# Designing a minibinder for cobalt-precorrin-5A hydrolase

How does a small protein cover greasy side chains that lie among charged ones? This site on cobalt-precorrin-5A hydrolase from Methanosarcinales mixes valine, leucine and phenylalanine with arginines and acidic residues, so a binder must shield the former without stranding the latter.

The target: MIVGIGARRGVTKQEVIDAVSVCLSDLNLSLTDVDSFASSVLKADEAGLIEAVAELGKSIQFLPDDVLNETVPESESQAERFGLKGVAEPAALALSIHKKLISKKKVYGRVTIAVAE

The starting binder, 93 residues long: QNLFDEDDEDFFLESINPNDPDFIEYMFKRLLQKYVKVEVEEYVKENGITDPKEIIQLYPIYFRRFKRSPEVREEIYKKLKRLFKKYFKKNNQ

The two are predicted to dock like this:
Amino acid sequence: MIVGIGARRGVTKQEVIDAVSVCLSDLNLSLTDVDSFASSVLKADEAGLIEAVAELGKSIQFLPDDVLNETVPESESQAERFGLKGVAEPAALALSIHKKLISKKKVYGRVTIAVAE
Amino acid sequence: QNLFDEDDEDFFLESINPNDPDFIEYMFKRLLQKYVKVEVEEYVKENGITDPKEIIQLYPIYFRRFKRSPEVREEIYKKLKRLFKKYFKKNNQ
């Protein structure tokens, strides 16, 4: 499965780890079910995000807007901030094999997570 | 060198949200990504790169590099200033 992830600027490593842990627990999944992470190129300089994914023993791909825009998000929300809106779902779907959301985006503090297969 | 056409300009004008304390950084990063796209496409063409996975991996590399480049930053900020001037003129603010 692919974990699509968005975050506010300046997110900490621990915030990302905690958000992923809660998300996977809510879905009754473990890290062994996760193939990789995906996010936007706009997040390519977020040290907290990069370090968290590395500590979890996974890789992350940073996708340009052209790739993200080719994926139709299942939901949109005005409550989302810069870097959270429309990133988690299209990023997860873009790398997924079946183009199916296992989990629509959910907000975990300053982190937004979606899961696809 | 004009990195953006008129359709791109309208998109950026619609994205301006002065109530968000991070909107300048967001707008800067979006403009930077457009600059990165042009440079990545030129590099790919010059080096005959055709693998989509290899091409995609160039984007974060160029993004981080150009974000720190004084020349690229100056060009982006000049464009950003023009967009904000046009936005405030259009909205009479």

All structures and outcomes here come from computation, not experiment. Each candidate makes a few swaps in the best binder so far, called the reference, and is compared with it.

## 1. F23H, K29R and R30K

In helix 2, F23 makes no lasting contact, K29 pairs with the target's D45, and R30 meets the target's L42 and D65. Would these swaps tighten or loosen the predicted grip?

Tighten it, and all three carry forward. The binder shifts, both salt bridges survive, and R29 adds a hydrogen bond to the target's L42 backbone. Arginine's extra donors may help, though no swap is tested alone.

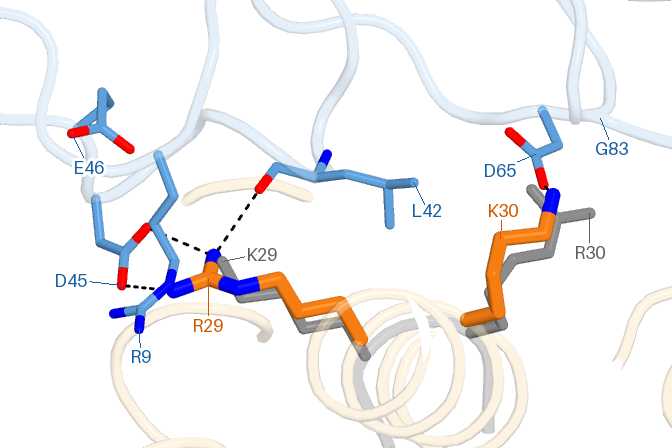
K29R and R30K near the target's R9, L42, D45 and D65, with old side chains gray, new ones orange and target residues blue. Here and below, any dashes link polar atoms that lie close in one sampled model; some don't hold up in repeat predictions, and the text doesn't count them.

## 2. F11L, R29T and F63K

F11 in helix 1 rests on the target's R81 and F82, R29 bonds to its L42 and D45, and F63 in helix 3 covers its V41 and L42. What happens to predicted binding strength?

It falls sharply, and no reliable complex emerges. Threonine cannot form R29's salt bridge, and lysine brings charge to a greasy patch; either could contribute.

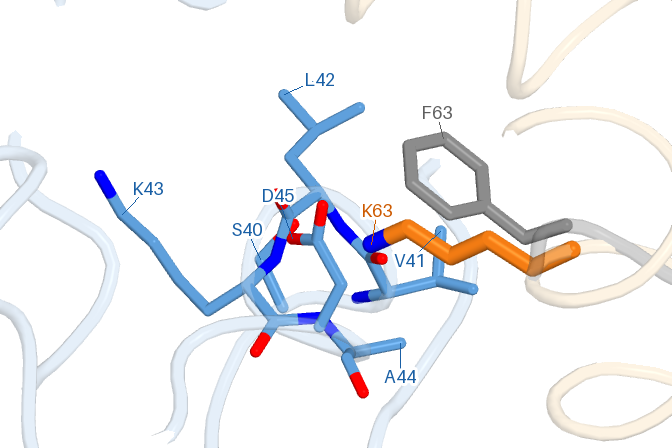
F63K, overlaid on the earlier pose, near the target's V41 and L42.

## 3. F11G, F63Y and R64M

Besides F11 and F63, this candidate changes R64, which hydrogen-bonds to the target's A44 backbone. Which is predicted to bind more tightly, candidate or reference?

The reference, by far. Y63 keeps its packing partners, but G11 loses contact, M64 cannot donate the side-chain hydrogen bond, and K30 and Q33 slip off the target's L42. These losses probably add up.

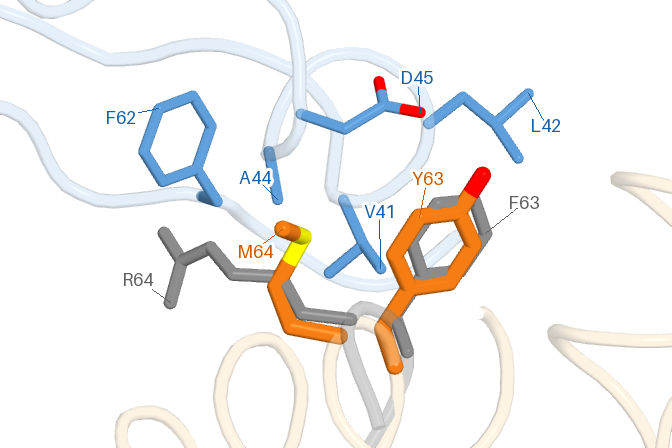
F63Y and R64M near the target's V41, L42, A44 and D45.

## 4. E25D and Y59F

E25 lies against the target's R9, and Y59 against its P64. With these swaps, would the modelled binder hold on more firmly?

No, about as firmly, so the reference stays. D25 forms a salt bridge with the target's R9, and F59 keeps the proline contact, suggesting that the tyrosine hydroxyl is dispensable.

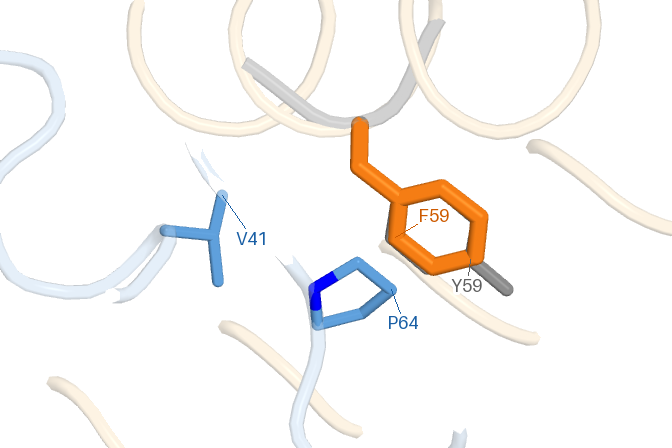
Y59F near the target's V41 and P64.

## 5. P60M and R64Y

P60 sits against the target's V41 and F62, while R64 bonds to its A44. Does the predicted grip tighten or loosen?

It loosens greatly, with no dependable placement of the binder. Methionine may overcrowd proline's compact niche, or tyrosine may fail to replace arginine's backbone bond.

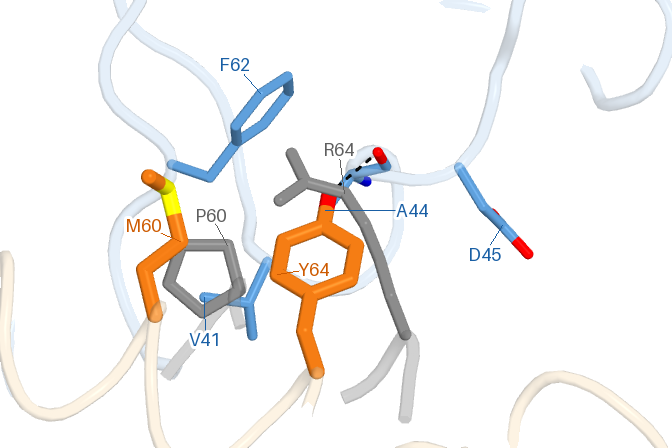
P60M and R64Y near the target's V41, A44 and F62.

## 6. F11V and K30D

F11 touches the target's R81 and F82, and K30 both lies on its L42 and pairs with its D65. How does computed binding strength respond?

It decreases. V11 loses touch with the target, and D30 puts a negative charge beside the target's D65. Lost packing and repulsion are both plausible causes.

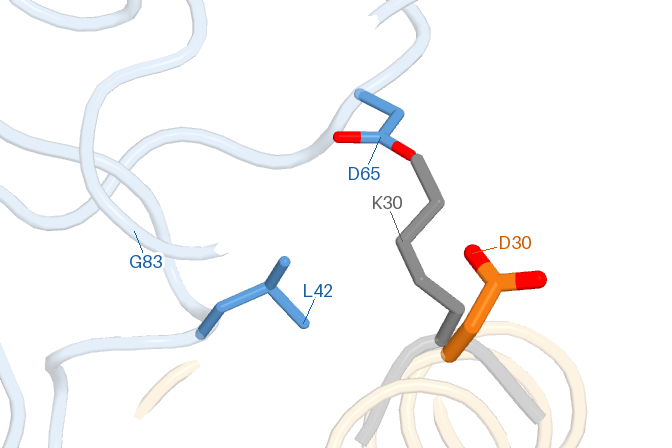
K30D near the target's L42 and D65.

## 7. E25Q and F63Y

E25 leans on the target's R9, and F63 on its V41 and L42. Is the candidate or the reference expected to bind better?

The reference, by a wide margin; the candidate finds no convincing pose. Both candidates carrying F63Y fare badly, hinting that a hydroxyl is unwelcome here, though removing the charge beside the target's R9 could also matter.

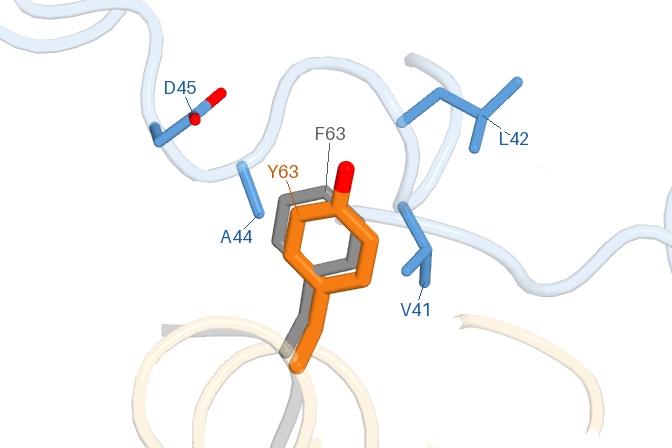
F63Y near the target's V41, L42 and A44.

## 8. Y26W, K30E and K67R

Y26 touches the target's L42 and bonds to its G83 backbone, while K30 and K67 pair with its D65 and D45, respectively. Would the predicted hold be firmer?

No, far weaker, with no trustworthy complex. As in candidate 6, an acid at binder position 30 probably repels the target's D65, and tryptophan lacks Y26's hydroxyl.

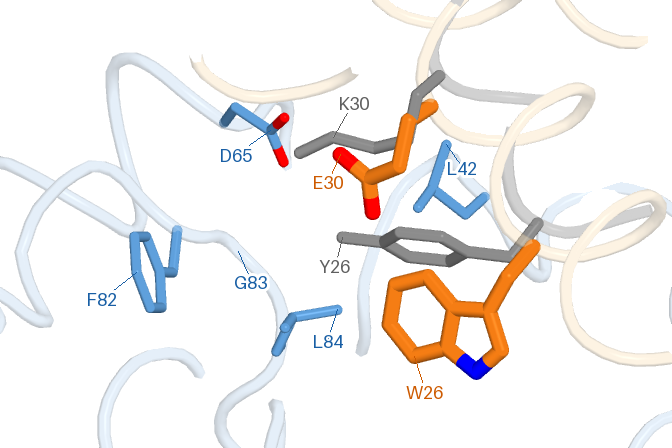
Y26W and K30E, overlaid on the earlier pose, near the target's L42, D65 and G83.

## 9. D22E and Y59E

D22 forms a salt bridge with the target's R8, and Y59 covers its P64. Do these swaps tighten or loosen the modelled grip?

They loosen it considerably. In a shifted pose, E22 gives up the bridge and merely grazes the target's F82. E59 still meets the proline, but a carboxylate likely suits it less than a ring does.

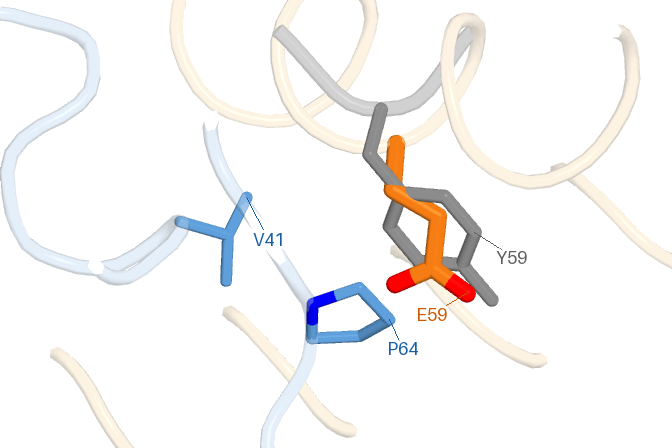
Y59E near the target's V41 and P64.

## 10. Y59F and F63V

Y59 rests on the target's P64, and F63 on its V41 and L42. What is the effect on predicted affinity?

It drops steeply, and the binder's position becomes uncertain. Since candidate 4 tolerates Y59F, suspicion falls on F63V: valine is hydrophobic, but probably too short to cover this patch.

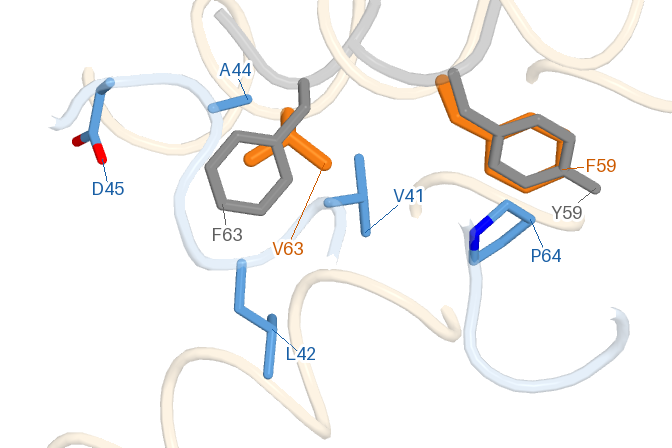
F63V and Y59F near the target's V41, L42 and P64.

## 11. Y26N and Q33Y

Y26 meets the target's L42 and G83. Q33 lies on its V41 and L42 and hydrogen-bonds to both backbone and side chain of its D65. Which binder has the tighter predicted hold?

The reference, by a long way. N26 loses contact, while Y33 reaches the target's P64 but gives up the D65 side-chain bond. Extra packing apparently cannot repay these losses.

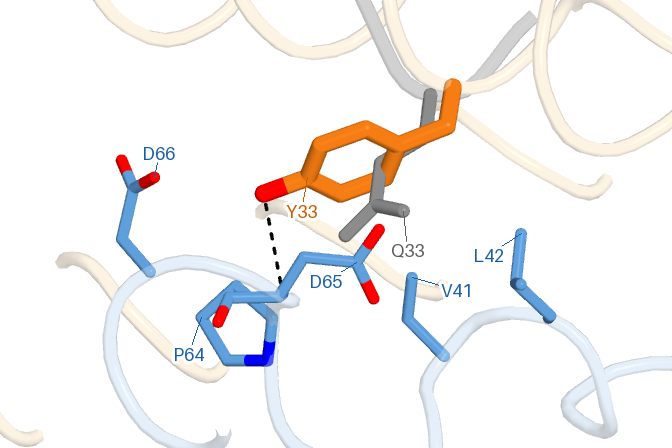
Q33Y near the target's V41, L42, P64 and D65.

## 12. Y26K, Q33Y and F63D

Y26, Q33 and F63 all press on the target's L42. Would their replacements be expected to hold more firmly?

No, much less firmly, and no credible pose results. Putting charges in place of two rings around an exposed leucine is a likely cause, though Q33Y may contribute.

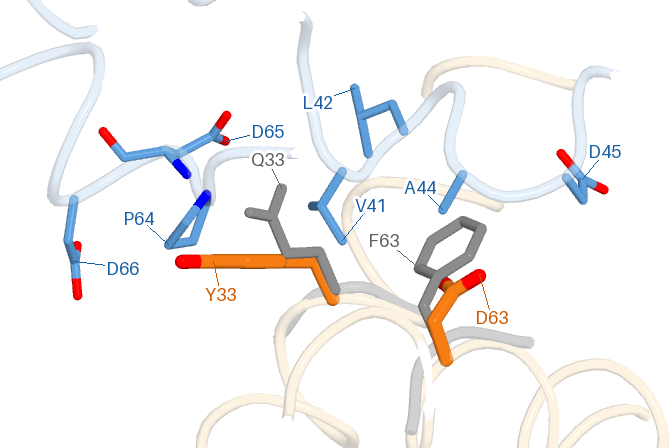
Q33Y and F63D, overlaid on the earlier pose, near the target's V41, L42 and D65.

## 13. D20N and P52R

Neither D20, in a loop, nor P52, in helix 3, has lasting contact with the target. Will the predicted grip tighten or loosen?

It tightens, and this becomes the reference. R52 forms a salt bridge with the target's E70, while N20 stays clear. As the binder shifts, F11 gains the target's Q78 and A79, and Y26 bonds to its F82 backbone. The new bridge is an attractive explanation, but D20N may share the credit.

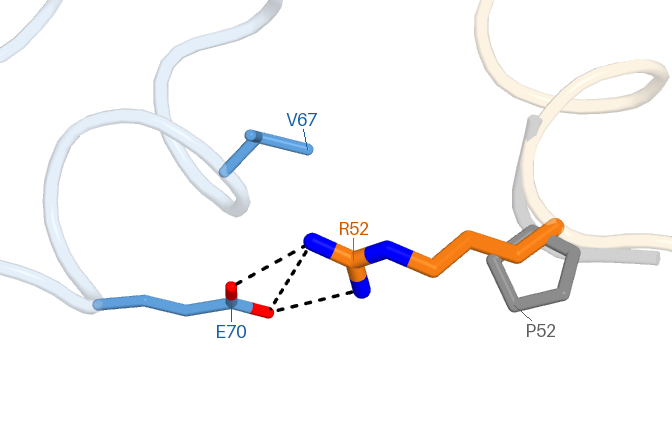
P52R near the target's V67 and E70.

## 14. Y59W and F84P

Y59 touches the target's P64, while the binder's F84, in helix 4, has no steady partner. How does predicted binding strength change?

Hardly at all, so the reference stands. W59 also reaches the target's V41, but contacts elsewhere fade, including E25's salt bridge to its R9. Gains and losses may cancel.

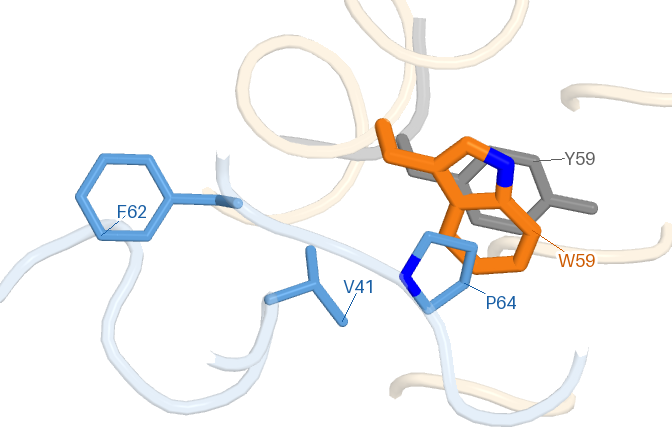
Y59W near the target's V41, F62 and P64.

## 15. Q33Y and Y59R

Q33 bonds to the target's D65, and Y59 lies on the neighboring P64. Does the candidate or the reference bind more tightly in the prediction?

The reference, decisively; the candidate cannot be placed with confidence. Q33Y and a charge at binder position 59 have each appeared in poor candidates, so either may be responsible.

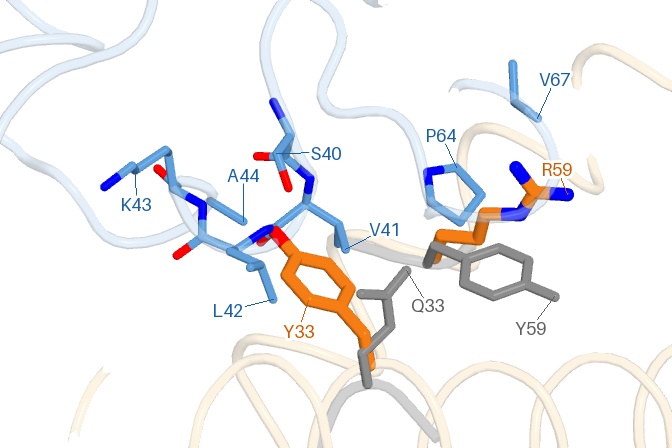
Q33Y and Y59R, overlaid on the earlier pose, near the target's V41, L42 and P64.

## 16. D7E, F11Y and K53Q

D7 and K53 have no steady partners, while F11 nestles among the target's Q78, A79, F82 and L84. Would these swaps make the computed hold firmer?

No, it stays about the same, and they are not kept. Y11 retains those contacts, suggesting that either ring serves. E7 and Q53 only brush the target's Q78 and Q61, respectively.

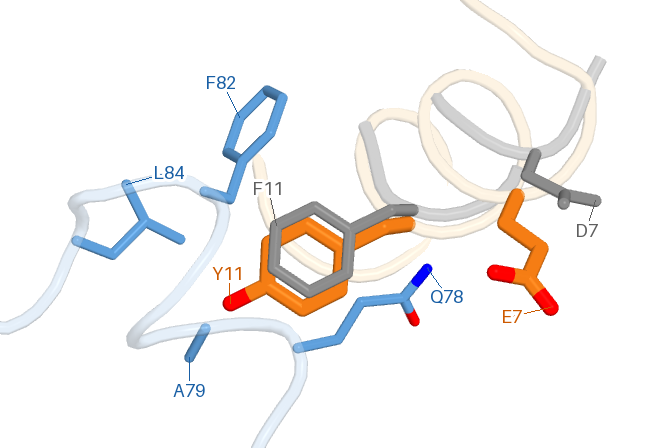
F11Y and D7E near the target's Q78, A79, F82 and L84.

## What the predictions favor

The best design is candidate 13, carrying D20N, F23H, K29R, R30K and P52R. It has a confidently modelled interface and is predicted to bind far better than the start.

Its sequence: QNLFDEDDEDFFLESINPNNPDHIEYMFRKLLQKYVKVEVEEYVKENGITDRKEIIQLYPIYFRRFKRSPEVREEIYKKLKRLFKKYFKKNNQ

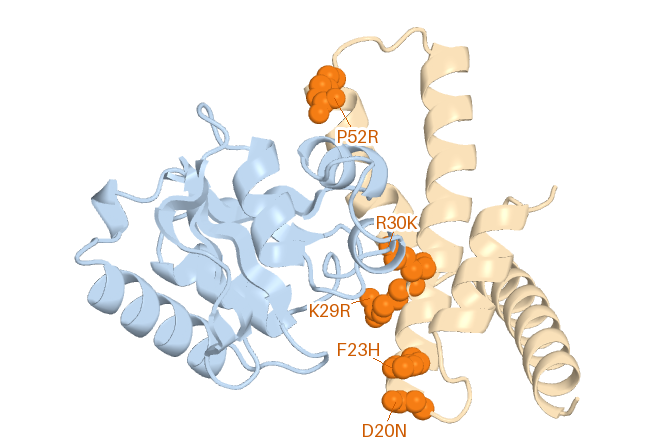
The final complex, with the target pale blue, the binder pale orange and side chains that differ from the start as orange spheres.

Because swaps come in groups, the preferences are inferences. The predictions favor covering the target's V41 and L42 with the binder's F63, Y26 and Q33, the last also hydrogen-bonding to the target's D65. They favor compact P60 beside the target's F62, phenylalanine or tyrosine at binder position 11 against its F82, and an aromatic ring at position 59 against its P64.

Around this core, they favor complementary charges: binder R29 and K67 for the target's D45, K30 for its D65, R52 for its E70, and acids at 22 and 25 for its R8 and R9, with R64 bonding to its A44 backbone. They discourage acids at binder position 30, small residues at 11, charges at 59, tyrosine at 33, and the replacements tried for Y26, F63 and R64.